The target is a DUF6932 family protein from an unclassified Exiguobacterium.

Target sequence: MNEEGILSAGIHELNLDDFYEMFCFNSCREKFKNEFEGLMQFVKTSDAQFLFIGGSFVTYKINPKDLDCLIVYPKRSDIPSSKVKGLKDLDIQYASSDFPNSVDAYLHLFSHDSSNVEKGIVQVKIGDTSLNWNVNSFREKDYQEVKNLYYLYSKSKK

Starting minibinder: RDKKKLSKIEKEFAKFIQSLVDALENNPNVSMEDFDKLESEFLQIIRNYSDSEDEYEDFAFLFEFDLKVLREMFKKLVELKKAQ

Structure prediction before any mutation:
């Protein structure tokens, strides 16, 4: 990704093997592989649309404590009733793309550090074909722009 | 999962979002207590559509991510409004 060892801002798509090669570089991180195999089985069989990985795992931190995962489905009704289980080290959230501003807000809010510097997020490829998620820009300190996003969501659902 | 109930709950969710926008626009003293009150009212609506605790928990889960994100966005907007 970027040559300074930090993902540049945006969404970086990786297949699972490249994700492991890049981020499972020590024994502290290798423990997540078995849980990731379980997660991949779940997202494939539940027909998930996107899988995003963020947080300290997609940095050079030697011993990340957990791994933030967002699973995105086409519609809220597509979110499975049976949630993935036994993945104690993964912080998993479930979303739908028919409310894209919530996903955009999540990717924006969780892609910034305390200095407000944008960081990259990894999209792990679920199948042979990828869809690109384009995050709509907004600035947390731009009160009017964020309020307009809320307003547009409320009107589009009436 | 009852898709007709879910569709009705989604309409109420849109009204909840509009109520959040209205609070931000019209209440000069808006605070996170306003979010908590409106969220509680929405969750009660889910409960009213639910025939059991298990059904309530399933429906509430479907909105959990959106409610978490909306809370953080509302918090940021309240903070920005107070910084003016």
């Amino acid at each position: 990704m970027n040559e300074e060892g930090i993902l540049s801002a945006g969404i970086h798509e990786l297949n699972l093997d490249d994700f492991y090669e890049m981020f499972c570089f020590n024994s502290c991180r290798e423990k997540f592989k078995n849980e990731f195999e379980g997660l991949m089985q779940f997202v494939k069989t539940s027909d998930a649309q996107f899988l995003f990985i963020g947080g300290s795992f997609v940095t050079y931190k030697i011993n990340p404590k957990d791994l933030d995962c967002l699973i995105v489905y086409p519609k809220r009704s597509d979110i499975p009733s049976s949630k993935v289980k036994g993945l104690k080290d993964l912080d998993i959230q479930y979303a739908s793309s028919d409310f894209p501003n919530s996903v955009d807000a999540y990717l924006h809010l969780f892609s910034h550090d305390s200095s407000n510097v944008e960081k990259g997020i990894v999209q792990v490829k679920i199948g042979d074909t990828s869809l690109n998620w384009n995050v709509n820009s907004f600035r947390e300190k731009d009160y009017q722009e964020v309020k307009n996003l809320y307003y547009l969501y409320s009107k589009s659902k009436k | 999962r009852d898709k007709k109930k879910l569709s009705k709950i989604e309409k109420e969710f849109a009204k909840f979002i509009q109520s959040l926008v209205d609070a931000l626009e019209n209440n000069p003293n808006v605070s996170m207590e306003d979010f908590d009150k409106l969220e509680s009212e929405f969750l009660q609506i889910i409960r009213n559509y639910s025939d059991s605790e298990d059904e309530y928990e399933d429906f509430a889960f479907l909105f959990e991510f959106d409610l978490k994100v909306l809370r953080e966005m509302f918090k940021k907007l309240v903070e920005l409004k107070k910084a003016q």

All structures and effects on binding here are computed by a model rather than measured.

## Two phenylalanines in helix 3

What happens when the binder's third helix takes F61E and F63A? Computed binding goes down sharply. In the starting design, F61 lies against target I79, K83 and Y94, and F63 against target R76. The model cannot place the variant reliably, so its contacts are unknown. Losing two broad nonpolar surfaces is a plausible cause, and the starting design remains the parent.

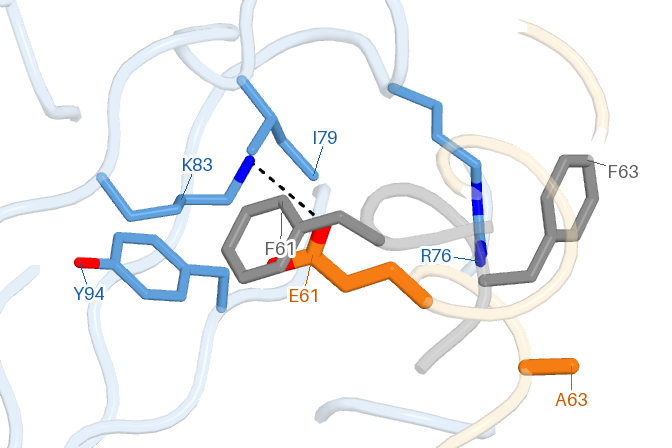
F61E and F63A near target R76, I79, K83 and Y94, with old side chains gray, new ones orange and target residues blue. Here and below, any dashes link polar atoms that lie close in one sampled model; only those that persist from model to model count as bonds in the text.

## Polar residues at 62 and 65

How do L62D and F65Q fare on the same helix? The variant ranks far worse, again with no dependable structure. Binder L62 rests on target R76 and I79 and makes a backbone hydrogen bond to R76. Binder F65 nestles among target L70, Q93, A95, S102, V103 and Y106. Polar replacements would probably give up water here for little return.

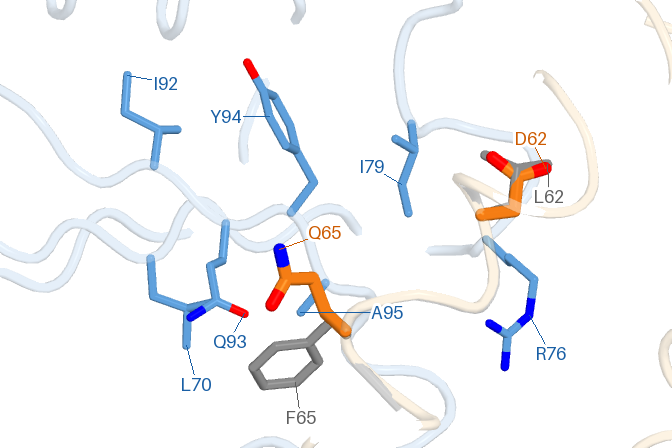
F65Q and L62D, laid onto the earlier design's pose, near target L70, R76, I79 and Q93.

## Positions 18 and 76

What about Q18K in helix 1 with K76Y in helix 3? By the model, this variant is more likely to bind. Binder Q18 had no consistent partner, whereas K18 reaches target E145. Binder 76 gives up a salt bridge to target E140, and its new ring lies against target Y153, S156 and K157, with a hydrogen bond to the S156 backbone. Tyrosine offers both a flat face and a polar tip, which may suit this patch, though either edit could contribute. Both carry forward into the new parent.

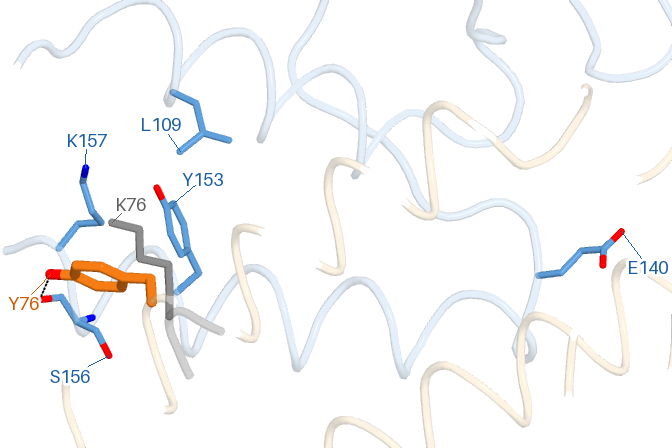
K76Y with target E140, Y153, S156 and K157.

## Leucine at 65

What follows from A14N and F65L? The pair is expected to reduce affinity greatly. Binder 14 only grazes target D142 as either residue. L65, however, keeps just target Q93 and Y106 from the ring's many neighbors, and binder V69 loses target S102. Leucine is hydrophobic too, but seems too small for this site.

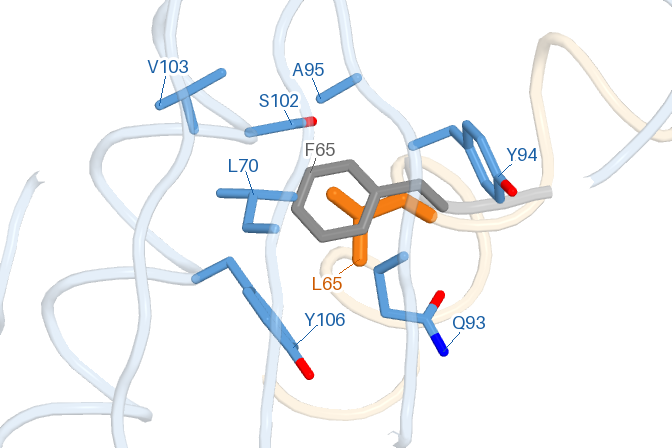
F65L among target L70, Q93, A95, S102 and Y106.

## Positions 17 and 65

And if F65L comes with I17V in helix 1? Computed binding goes down, though less steeply. L65 touches only target A95 and Y106, and binder V69 again loses target S102. Binder I17 lay against target F99, E145 and V146, none of which the shorter valine reliably reaches. The shared edit casts suspicion on L65 without isolating it.

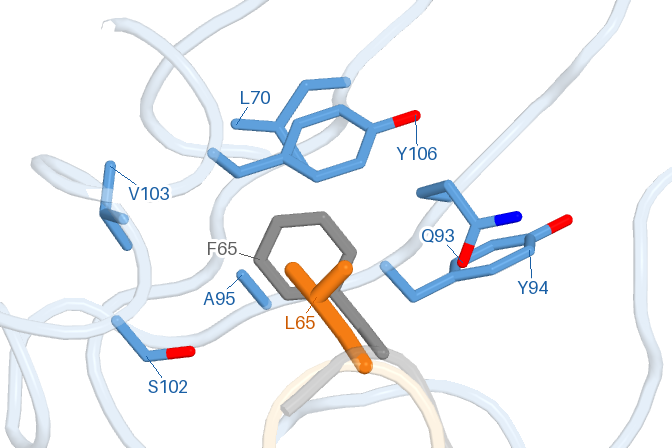
F65L with target Q93, Y94, A95 and Y106.

## Positions 25 and 68

What do E25R in helix 1 and K68Y in helix 3 do? They leave the binder less likely to bind, by the model. Binder E25 had no regular partner in the parent, and R25 merely brushes target N148. Binder K68 skimmed target Q93, while Y68 finds nothing lasting. Such faint contacts do not explain the decline.

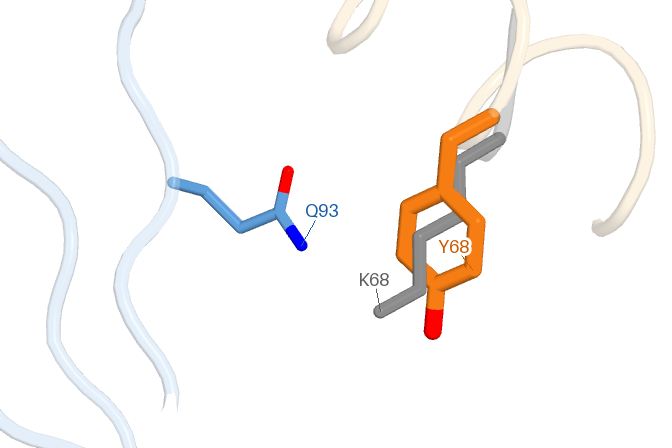
K68Y beside target Q93.

## The N-terminus and position 17

How does the binder respond to R1K and I17F? It ranks worse. Binder R1 hydrogen-bonds to target S81 and to the backbone of target S77 and I79, while K1 only leans on S81. Lysine keeps the charge but lacks arginine's spread of hydrogen-bond donors. Binder F17 retains target F99 but loses E145 and V146, and binder M73 trades target L149 for A105.

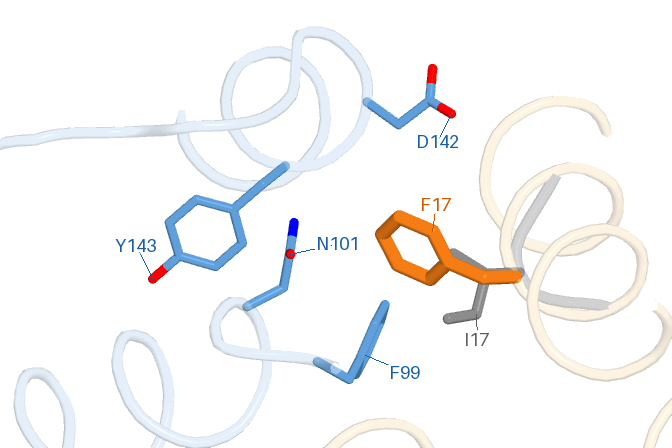
I17F, with the old binder laid onto the new pose, near target F99, N101, D142 and Y143.

## Late in helix 3

What comes of M73Q and L77V? Computed binding goes up. Binder M73 sat against target L149 and Y150, whereas Q73 hydrogen-bonds to target N101 and rests on Y153. Glutamine has a similar reach but ends in an amide, which seems to suit this partly polar spot. Binder V77 keeps the leucine's contact with target L152, and binder F65 loses target V103. This variant, with both edits, becomes the parent.

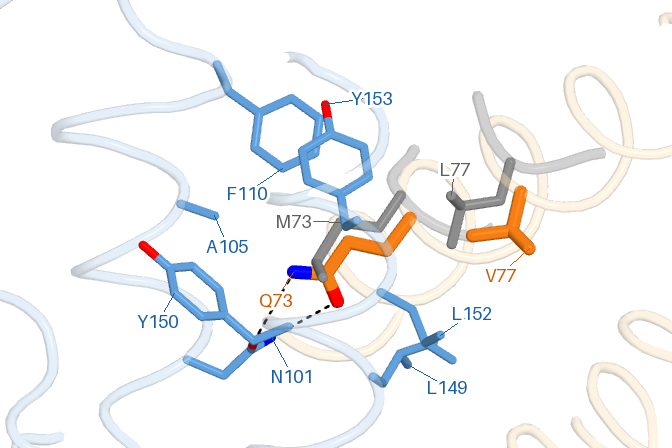
M73Q and L77V with target N101, L149, Y150, L152 and Y153.

## Revisiting 18 and 73

What if K18Q and Q73M restore two starting residues? The variant ranks far worse. Binder 18 loses its faint touch on target E145. M73 settles against target V146, L149 and Y150, without the hydrogen bond to N101. Binder I17, Y76 and V77 also lose target V146, Y153 and L152, respectively. Q73 may help seat its neighbors, but the edit at 18 prevents a clean attribution.

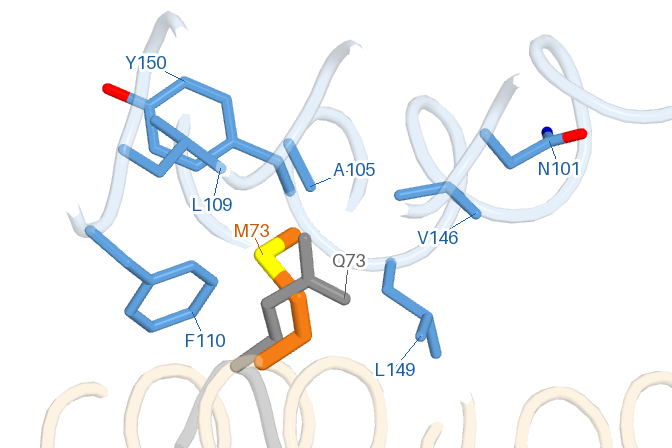
Q73M near target N101, V146, L149 and Y150.

## Positions 18 and 66

Where do K18S and D66L lead? Computed binding goes down steeply, and the model finds no convincing arrangement. Binder K18 hardly touched target E145. Binder D66, in helix 3, formed a salt bridge with target R76, hydrogen-bonded to S102 and lay against F99. Leucine can make neither polar bond, so D66L is the likelier cause.

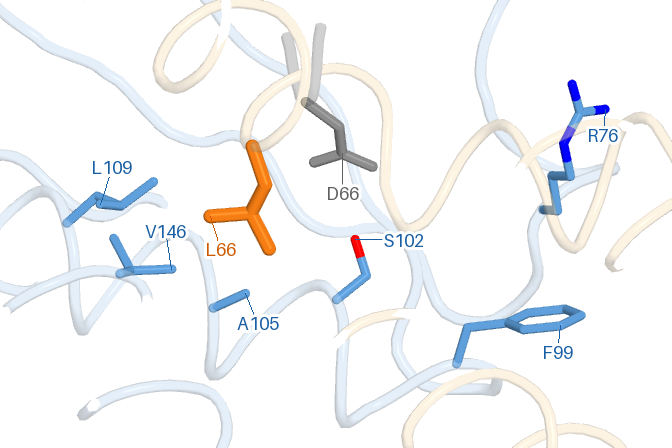
D66L near target R76, F99 and S102.

## Charges at 1 and 10

What is the effect of R1N with E10Y in helix 1? They are expected to reduce affinity substantially, and the variant's placement is uncertain. Asparagine is probably too short to reproduce binder R1's hydrogen bonds to target S77, I79 and S81. Binder E10 formed a salt bridge with target R76, which tyrosine cannot do. Removing E10's charge from near target D98 evidently does not compensate.

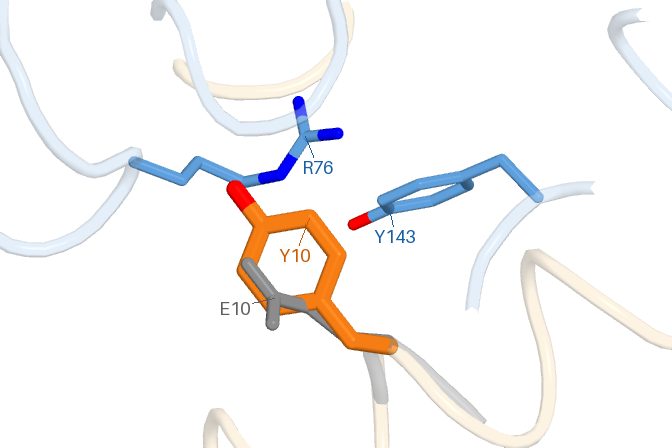
E10Y, laid onto the earlier design's pose, with target R76 and Y143.

## Two rings on helix 3

How do F61R and Y76L compare with the parent? By the model, the variant is far less likely to bind. Binder R61 hydrogen-bonds to the backbone of target P80 and S81 and keeps Y94, but loses I79 and K83. Binder L76 leaves target Y153, S156 and K157 and only skims R139. The binder shifts, and its I17 loses target E145 and V146. The new bonds seem a poor exchange for two well-seated rings.

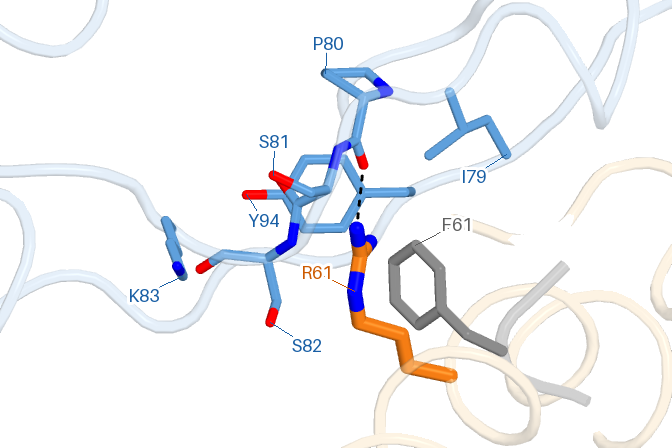
F61R with target I79, P80, S81, K83 and Y94.

## Leucine at 17, alanine at 65

What happens with I17L and F65A? The variant ranks much worse. Binder A65 touches only target A95 and Y106, presumably leaving much of the ring's space empty. Binder L17 keeps target F99 but exchanges E145 and V146 for Y153. As the binder moves, its E10 gains a salt bridge to target K157 but no longer lies against R76.

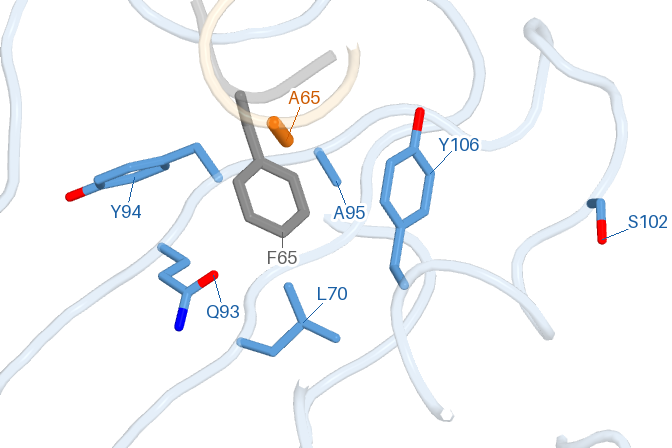
F65A among target L70, Q93, A95, S102 and Y106.

## Exchanging hydroxyls

F65Y adds a hydroxyl and Y76F removes one, so what results? Computed binding goes down a long way. Binder Y65 keeps target L70, Q93 and Y106, trades S102 for L109, and hydrogen-bonds to the backbone of Y106 and F110. Binder F76 moves from target Y153, S156 and K157 to D142 and V146. The whole binder shifts, which suggests that even a hydroxyl can alter how the helix sits.

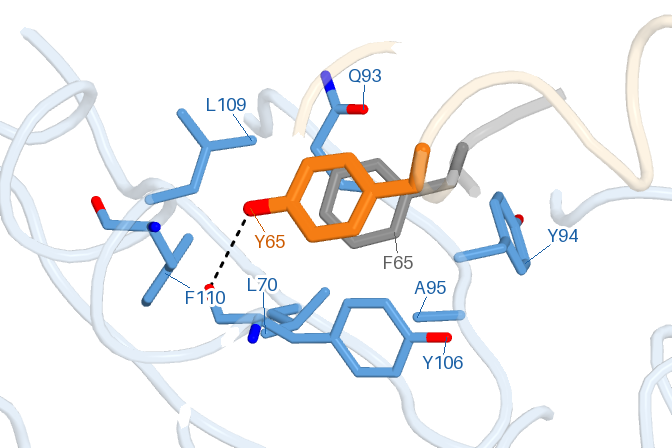
F65Y with target L70, Q93, Y106, L109 and F110.

## Arginines at 3 and 72

What do K3R in helix 1 and E72R in helix 3 change? Computed binding stays about level, and the parent is kept. Binder K3 and E72 only brushed target S77 and Y153, respectively, and neither arginine finds a stable partner. The binder does shift, its I17 losing target E145 and V146 and its Y76 losing Y153, so those contacts alone cannot account for the other outcomes.

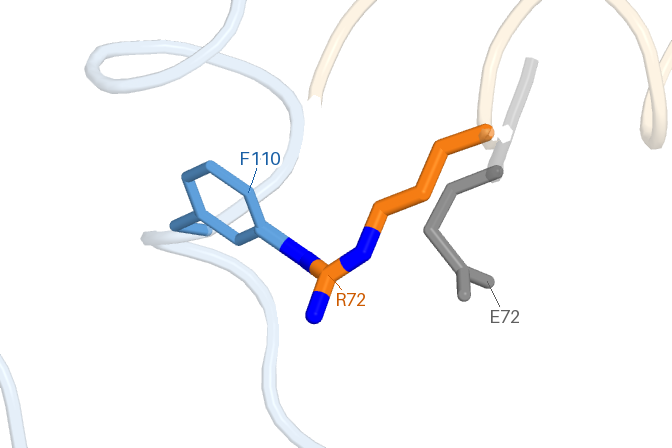
E72R with target F110.

## Larger rings at 13 and 63

How does the binder take F13Y in helix 1 and F63W in helix 3? Together they are expected to reduce affinity considerably. Binder Y13 still meets target F99, and W63 still meets target R76. Binder R1 loses its hydrogen bond to target S81, and binder I17 loses target F99 and E145. Crowding is possible, but the contacts do not clearly explain so large a drop.

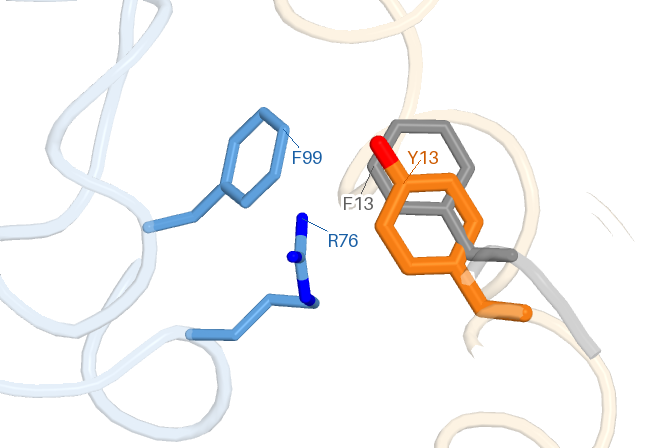
F13Y with target R76 and F99.

## Positions 1 and 62

What about R1M and L62F? The model finds this binder much less likely to bind and cannot position it with confidence. Methionine's side chain cannot donate hydrogen bonds as binder R1 does near target S77, I79 and S81. At binder 62, a rigid ring may fit poorly where leucine met target R76 and I79. Either edit could be responsible.

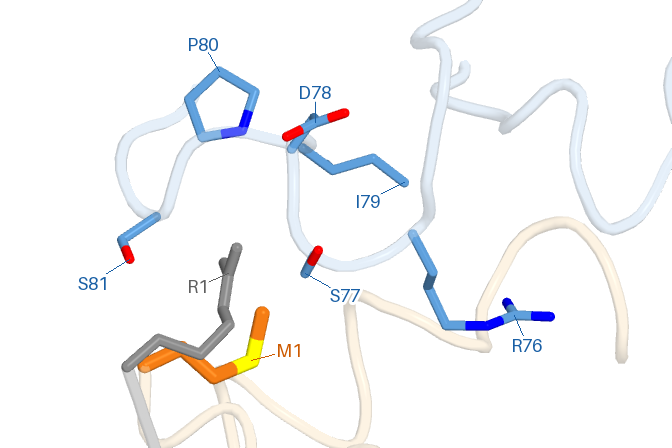
R1M, laid onto the earlier design's pose, beside target residues R76 through S81.

## Positions 69 and 73

What do V69N and Q73W bring to helix 3? The variant ranks worse. Binder N69 leaves target S102 for F99 and A105, hydrogen-bonding to Y150 and the P100 backbone. Binder W73 loses the bond to target N101 and spreads across F138, Y143, V146, K147 and Y150. The binder shifts, so these many new contacts may reflect a less favorable seating.

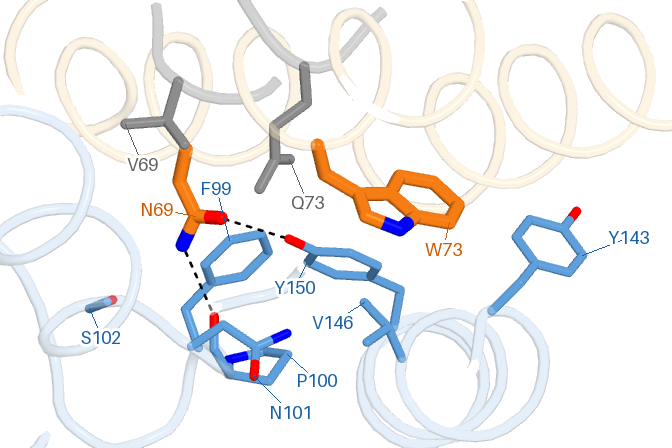
Q73W and V69N near target F99, P100, N101, Y143, V146 and Y150.

## What the target wants

The best design carries Q18K, M73Q, K76Y and L77V. It ranks far better than the start, and its predicted interface is confident.

Final sequence: RDKKKLSKIEKEFAKFIKSLVDALENNPNVSMEDFDKLESEFLQIIRNYSDSEDEYEDFAFLFEFDLKVLREQFKYVVELKKAQ

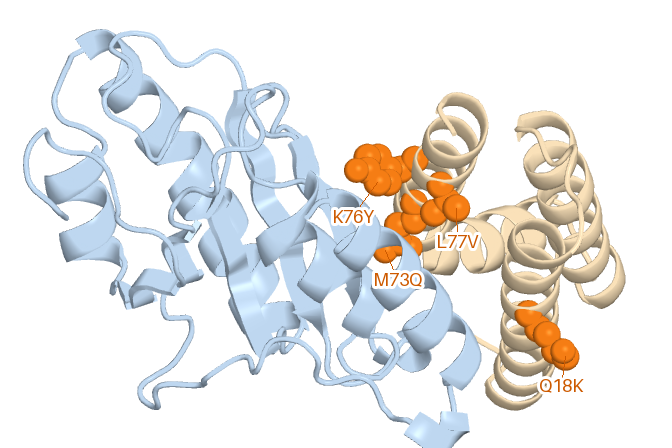
The final complex, with the target pale blue, the binder pale orange and side chains that differ from the start as orange spheres.

The predictions favor an interface built mainly on the binder's third helix, although edits always came in pairs, so individual preferences are inferred. Binder 65 appears to need phenylalanine against target L70, Q93, S102 and Y106, since variants with smaller or more polar residues there all rank worse. Binder F61, L62 and F63 supply nonpolar cover for target R76, I79 and Y94.

Around that core, the model favors acids at binder 10 and 66 to pair with target R76, and arginine at binder 1 to bond with the target backbone at S77 and I79. Binder F13 and I17 cover target F99. Farther along helix 3, it favors glutamine at 73 for target N101, tyrosine at 76 for target Y153, S156 and K157, and small nonpolar valines at 69 and 77. Lysine is retained at binder 18, though its contact is faint.

The predictions argue against removing the acids that flank target R76, putting charges into the binder's nonpolar patch, or enlarging side chains that already fit. Extra contacts are no guarantee of better computed binding, especially when the binder must move to make them.